Changing a nanobody against RNA polymerase subunit Rpo4

The target is DNA-directed RNA polymerase subunit Rpo4 from Candidatus Micrarchaeota.

Target sequence: MIDKAVRSNRPATLAEVAEILEKRKEEGELGFEQQTTLAYATKYAKLSKKKAAELMEELQKKDKIKPAVAAKIADILPKNSDQIRLIFANERYSLSSAEIEEVLKIVEKYRK

Starting nanobody, numbered sequentially along its chain: EVQLVESGGGLVQAGGSLRLSCVASGIDYGLGGMAWYRQPPGNERDWVATILNVFTPYADSVKGRFTVSRDNAKNTLYLQMNSLEPEDTATYYCWDHLRRIWGQGTLVTVSS

The predicted pose of the binder on its target:
């Protein structure tokens, strides 16, 4: 059965990808391609699935933060305003300095 | 229903460049893991590169020559191939790790 995150058309964090693939591995369903993805997702996920989902939910309370960007923030855990600006470099809009500071305060709750 | 369609393949001389596209249809957008694979004639599919949110690993044989990028607004994955060699001749496929979907492939032929 396909996991809820895979059945939805929403972006997944590295932590969510790792959990989905770990579950499938326990069920014996990983091919080489998924095994490679699991290795990378496990190595680079900074938060548990639960914490990443909580951070995404809090971030998305802001109108300018769409699901894809929220997933990027949860995967990167930006430390400063420059990193946030880089995350938004590929977006069609930007955040003000005040908005960036708000995002950083939210992210800092999850860093430790 | 989700489908992946590759394009951009063709015949190119050694040293040349091509850009492949993989359009995902049937979803709004996604940041789940996607990858490029290639299948040389008479051989198995080999991993080329992965894009997993902010993480983009490459096979050693293509590092420095190939670049993966993504346009989330168009649900399109790109593979920019530079300095092509005859050994790069293969059918190139895109792959969606979470949905376990292959594209139909696009043939790249690199002549001496």
């Amino acid at each position: 059965m396909i996991d809820k995150a895979v059945r939805s058309n929403r972006p997944a964090t590295l932590a969510e990808v790792a959990e989905i693939l770990e579950k499938r591995k326990e069920e014996g369903e990983l091919g080489f391609e998924q095994q490679t993805t699991l290795a990378y997702a496990t190595k680079y996920a900074k938060l548990s699935k639960k914490k990443a989902a909580e951070l995404m939910e809090e971030l998305q309370k802001k109108d300018k933060i769409k699901p894809a960007v929220a997933a990027k923030i949860a995967d990167i855990l930006p430390k400063n305003s420059d990193q946030i600006r880089l995350i938004f470099a590929n977006e069609r809009y930007s955040l003000s300095s005040a908005e960036i500071e708000e995002v950083l305060k939210i992210v800092e709750k999850y860093r430790k | 229903e989700v489908q992946l369609v590759e394009s951009g393949g063709g015949l190119v001389q050694a040293g040349g460049s091509l850009r492949l596209s993989c359009v995902a249809s049937g979803i709004d957008y996604g940041l789940g893991g996607m990858a490029w694979y290639r299948q040389p004639p008479g051989n198995e599919r080999d991993w080329v590169a992965t894009i997993l949110n902010v993480f983009t690993p490459y096979a050693d044989s293509v590092k420095g020559r190939f670049t993966v990028s993504r346009d989330n607004a168009k649900n399109t994955l790109y593979l920019q191939m530079n300095s092509l060699e005859p050994e790069d001749t293969a059918t190139y496929y895109c792959w969606d790790h979470l949905r376990r979907i292959w594209g139909q492939g696009t043939l790249v032929t690199v002549s001496s």

All structures and outcomes here are computed, and none has been confirmed by experiment.

1. On this prediction, Y29N and G32N in CDR1, with H97N in CDR3, would make binding stronger. Binder N32 hydrogen-bonds to target D75 and the A12 backbone, where glycine made no steady contact, and N29 brushes target P11 and A12. Position 97 leaves target E33 and T37, bonding to R24 and Q34. The new polar anchors may help, but the whole pose shifts and no change is tested alone. This mutant becomes the current lead.

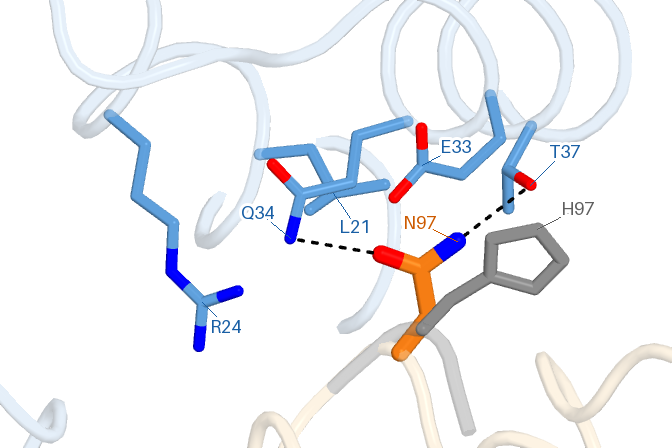
H97N beside target R24, E33, Q34 and T37, with the old side chain gray, the new one orange and target residues blue. These views use one predicted model apiece and draw its polar contacts as dashes; some don't hold up in repeat predictions, and the text doesn't count them.

2. Once L52M, N97Y, L98G and R99P are made, the binder is predicted to grip far more loosely than the current lead. No reliable pose emerges. In the lead, binder L52 rests on target L14 and Y40, and L98 on V17 and I20. Glycine removes the latter hydrophobic side chain and proline constrains CDR3, either of which could contribute.

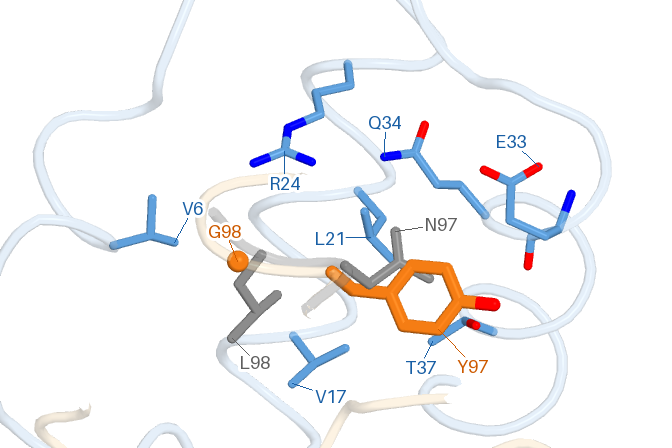
N97Y and L98G, laid onto the lead's pose, near target V17, R24 and Q34.

3. D28T, T50S and R99Y probably give a much worse binder, with no dependable placement in the model. Serine lacks the methyl group of binder T50, which lies against target T37. Tyrosine replaces an arginine that bonds to the target's V6 backbone, while binder D28 makes only glancing contacts.

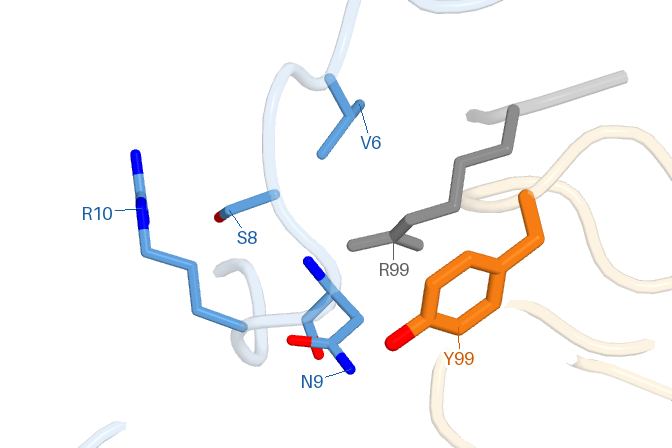
R99Y near target V6, S8, N9 and R10.

4. N32Y alone would make predicted binding far weaker, leaving the pose uncertain. The binder's asparagine bonds to target D75 and the A12 backbone. A large ring probably cannot fit the same space or reproduce the amide's hydrogen bonds.

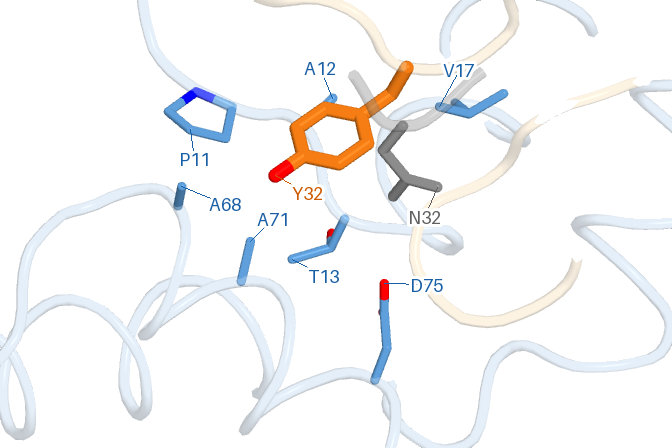
N32Y near target P11, A12 and D75.

5. With I27S, D28S, N53F and N97F, the expected grip is much looser than the current lead's. The model finds no convincing complex. Phenylalanine's side chain cannot replace the hydrogen bond from binder N53 to target D75, or from binder N97 to target Q34. The effect of the two serines cannot be separated out.

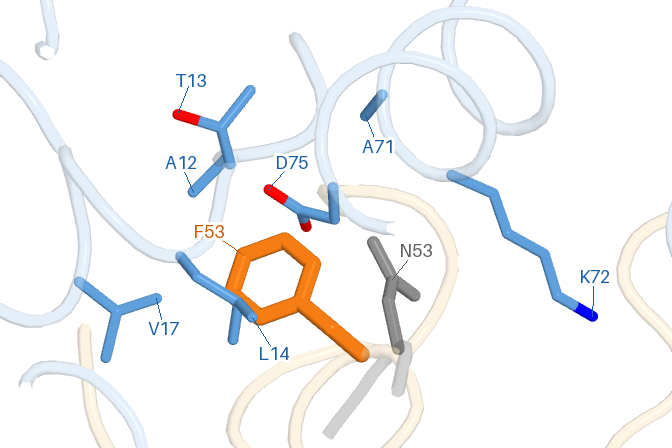
N53F, laid onto the lead's pose, near target A71, K72 and D75.

6. The mutant carrying N29I, T50A and L52Y is predicted to be a far worse binder, and its position is unresolved. Alanine shortens the side chain that meets target T37, while tyrosine may crowd the leucine's place against target L14 and Y40. Binder N29 has little contact to lose.

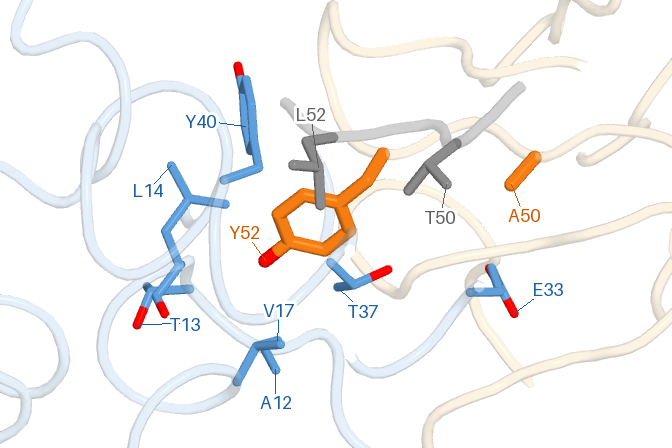
L52Y and T50A near target L14, T37 and Y40.

7. On this prediction, I27S would strengthen binding. The CDR1 isoleucine lies against target N9, whereas serine only grazes it. Binder Y37 gains a hydrogen bond to target E33, although binder R100 loses a salt bridge to target E29 and binder N97 its packing against target Q34. A small polar residue may suit this edge, but the contacts do not clearly explain the gain. The mutant becomes the current lead.

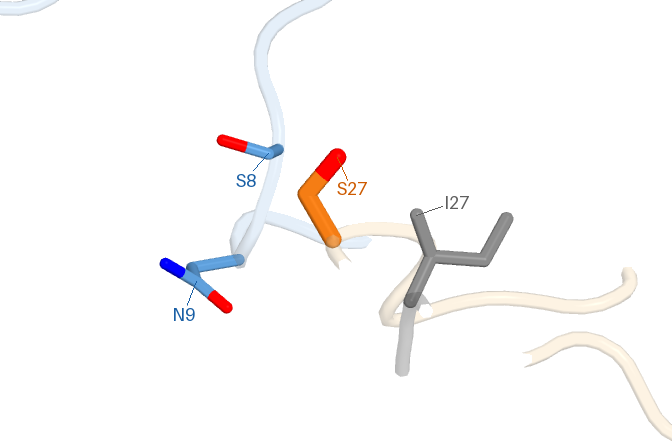
I27S beside target S8 and N9.

8. After S27P, L98R and R99W, the binder is expected to hold far more loosely than the current lead, with no trustworthy pose. Arginine puts a charge where binder L98 meets the hydrophobic target residues V17 and I20, a plausible mismatch. The other two positions make only light contact in the lead.

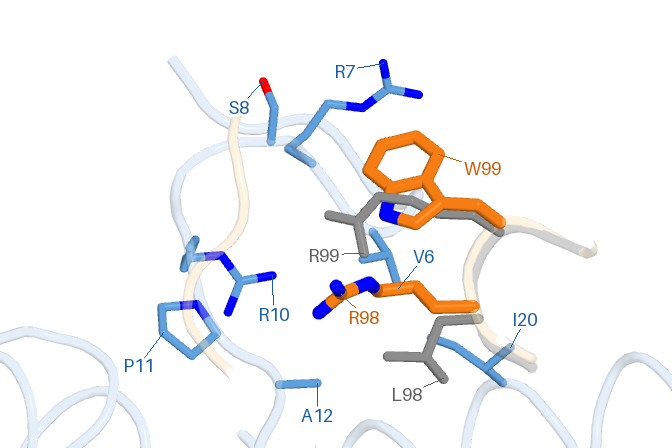
L98R and R99W, laid onto the lead's pose, near target V6, S8 and I20.

9. S27I, N32F, L52I and N97L are computed to give a much poorer binder that cannot be placed reliably. The mutant undoes the favorable serine and removes two amides that bond to the target, at A12 and D75 and now at E33. Isoleucine also alters the branching of the side chain against target L14 and Y40.

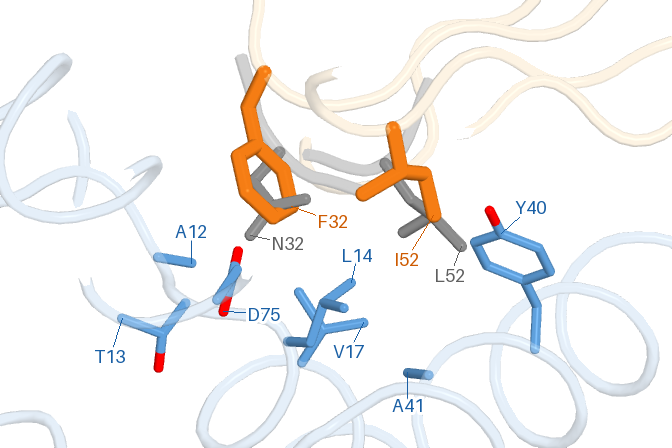
N32F and L52I near target A12, L14, Y40 and D75.

10. Together, S27I, N32Y and N97Y would greatly weaken predicted binding. No credible pose is found. Reversing I27S and adding N32Y both run against earlier single-change results, so this mutant says little about tyrosine at binder position 97.

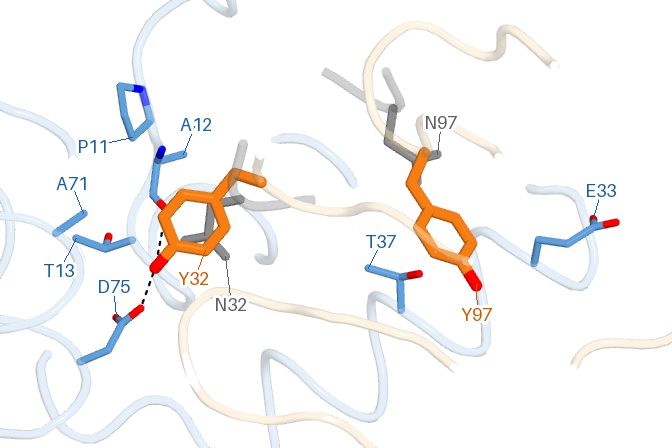
N32Y and N97Y near target A12, E33, T37 and D75.

11. Once N29F, N97S and R100Q are made, the modelled grip is far looser than the current lead's. Binder F29 meets target N9. Binder S97 touches target T37 but loses the asparagine's bonds to R24 and E33, and binder Y37 also stops bonding to target E33. Glutamine removes a like-charge pairing with target R24, but any relief seems outweighed, perhaps by the lost hydrogen bonds.

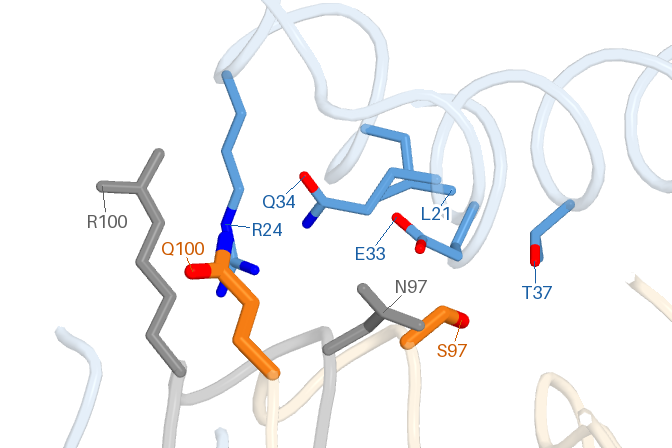
N97S and R100Q near target R24, E33, Q34 and T37.

12. P57L by itself probably makes a far worse binder, as the model cannot settle on a pose. The CDR2 proline sits against target Y40. Leucine is also hydrophobic, so the contacts offer no clear explanation for its effect in this sequence.

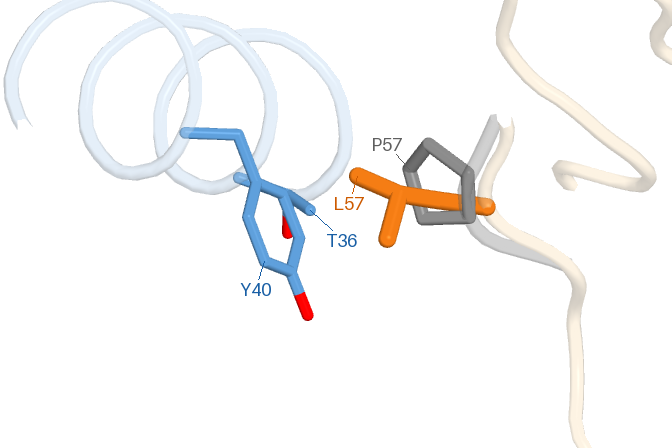
P57L, laid onto the lead's pose, near target T36 and Y40.

13. On this prediction, G30M, A35Y and F55W would make binding much weaker. The complex has no well-defined arrangement. All three add bulk: binder G30 skims target P11, A35 meets target E33, and F55 lies against target Y40 and Y44. Crowding is possible at any of them.

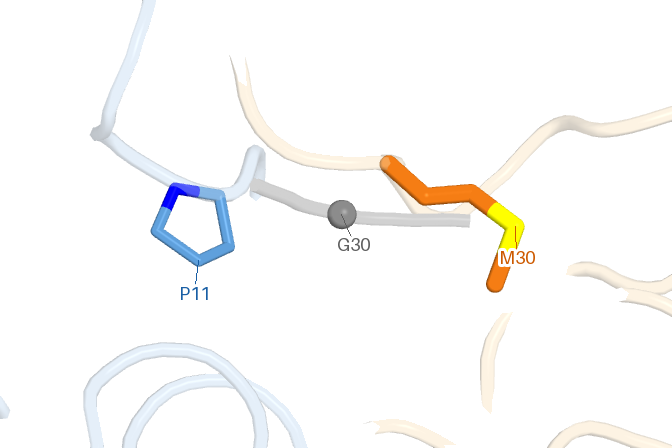
G30M, laid onto the lead's pose, near target P11.

14. With G33Y alone, the binder is expected to grip far more loosely than the current lead and has no reliable pose. This CDR1 glycine makes no steady target contact, so no direct interaction is removed. The ring may be hard to accommodate with the rest of the binder unchanged.

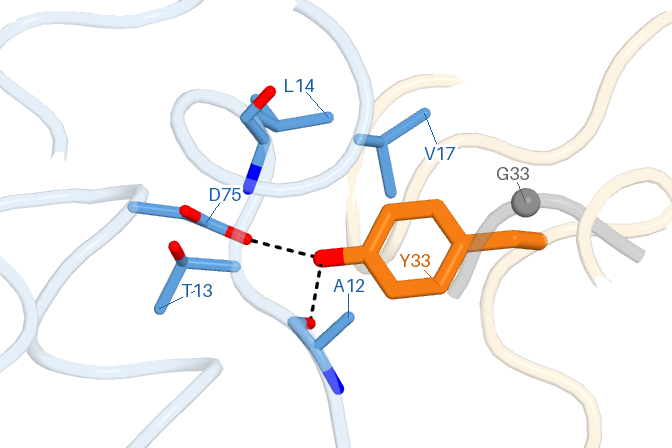
G33Y near target A12, L14, V17 and D75.

15. G30R, N32R, L98V and R100P yield a predicted binder that is much worse, with uncertain placement. Arginine may be too long to copy binder N32's bonds to target A12 and D75, and valine has less reach toward target V17 and I20. Proline removes a positive charge beside target R24, but also constrains the loop.

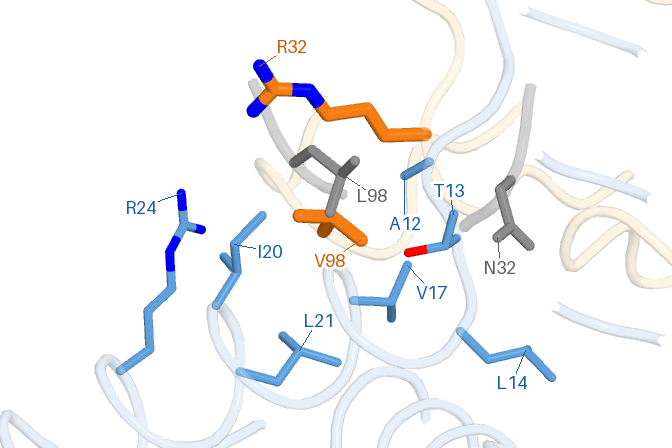
L98V and N32R near target A12, V17 and I20.

16. A35M, T50E and F55L would leave computed binding far weaker, without a dependable pose. Binder T50 hydrogen-bonds to target E33, so glutamate there may be repelled. Methionine adds bulk near the same target residue, and leucine removes the aromatic ring facing target Y40 and Y44.

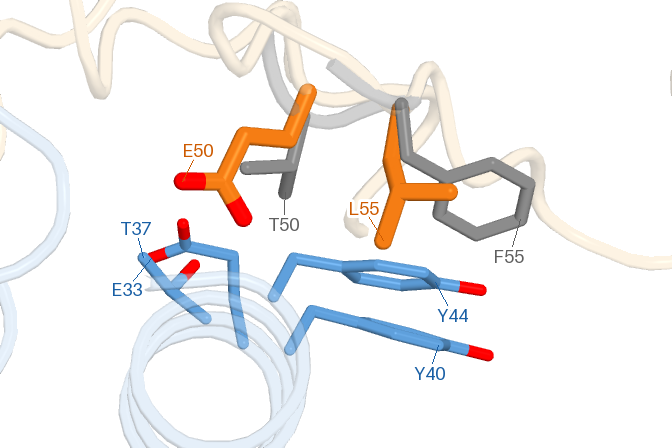
F55L and T50E, laid onto the lead's pose, near target E33, Y40 and Y44.

17. Once T50I is made, the predicted grip is looser than the current lead's. Isoleucine keeps contact with target T37 and adds T36, but has no hydroxyl for target E33. Binder Y37 loses its bond to that glutamate too. Here a hydrogen bond appears to be worth more than extra hydrophobic contact.

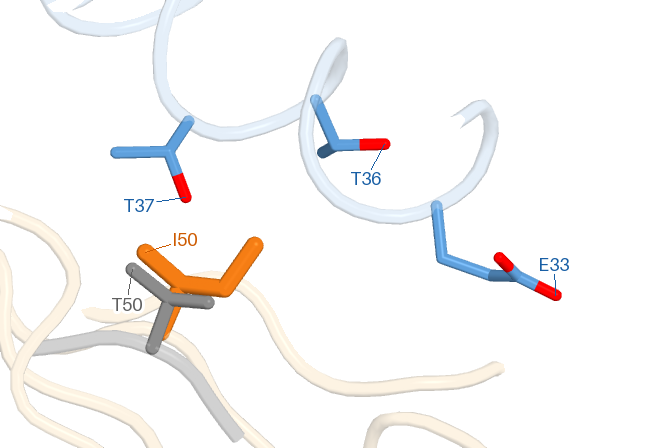
T50I near target E33, T36 and T37.

18. S27H, F55Y and W95F probably give a worse binder, according to the model. Binder H27 still only brushes target N9, Y55 stays against target Y40 and Y44, and F95 settles on target Q34. Binder N97 gains a hydrogen bond to target T37, while binder Y37 loses one to target E33. These mixed shifts identify no single cause.

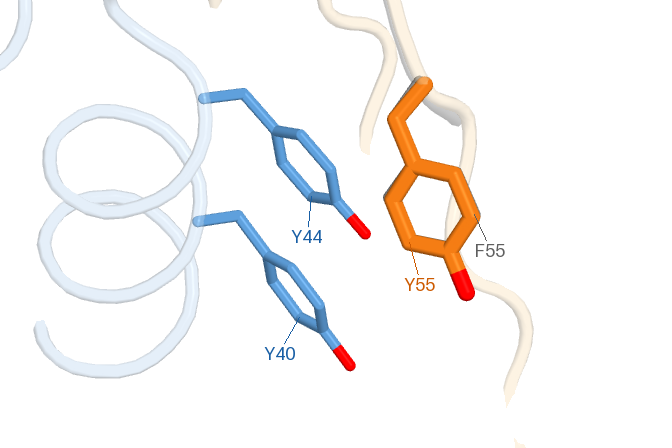
F55Y beside target Y40 and Y44.

19. On this prediction, G33Y, V54I, P57L and R99K would make binding stronger. Where glycine had no steady partner, binder Y33 lies against target V17 and L21 and hydrogen-bonds to E33 and T37. Binder L57 keeps target Y40 and adds T37, I54 keeps target L14 and I76 but leaves Y44 and D75, and K99 grazes target N9. The bonds from binder N32 to target D75 and from binder Y37 to target E33 disappear. Since G33Y and P57L each fare far worse alone, their value evidently depends on accompanying changes, though which ones is unresolved. All four are kept.

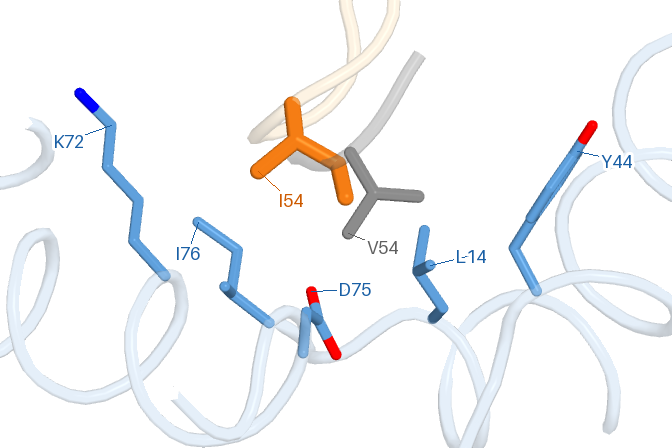
V54I near target L14, Y44, D75 and I76.

This last mutant is the best overall, combining the changes from mutants 1, 7 and 19. It is predicted to bind far better than the starting nanobody, with moderate confidence in its interface.

Final sequence: EVQLVESGGGLVQAGGSLRLSCVASGSDNGLNYMAWYRQPPGNERDWVATILNIFTLYADSVKGRFTVSRDNAKNTLYLQMNSLEPEDTATYYCWDNLKRIWGQGTLVTVSS

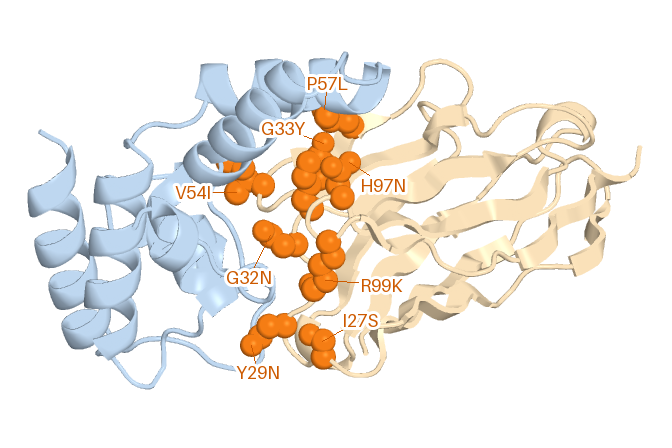
The final complex, with the target pale blue, the binder pale orange and side chains that differ from the start as orange spheres.

The predictions favor hydrophobic side chains along the target's helices: binder L52, I54 and F55 around target L14, binder F55 and L57 against target Y40, and binder L98 against target I20. Around these they favor compact hydrogen-bonding groups: binder N32 and N53 for the target's A12 backbone, N53 for target D75, T50 for target E33, and N97 for target R24 and Q34. Binder Y33 supplies both kinds of contact, but is favored only in combination. At binder position 27, serine is preferred to isoleucine.

The clearest things to avoid are a bulky ring at binder position 32, loss of the hydroxyl at 50, and G33Y or P57L made singly. Replacing L52, F55, N97 or L98 also looks risky, although that evidence comes only from mutants with several changes.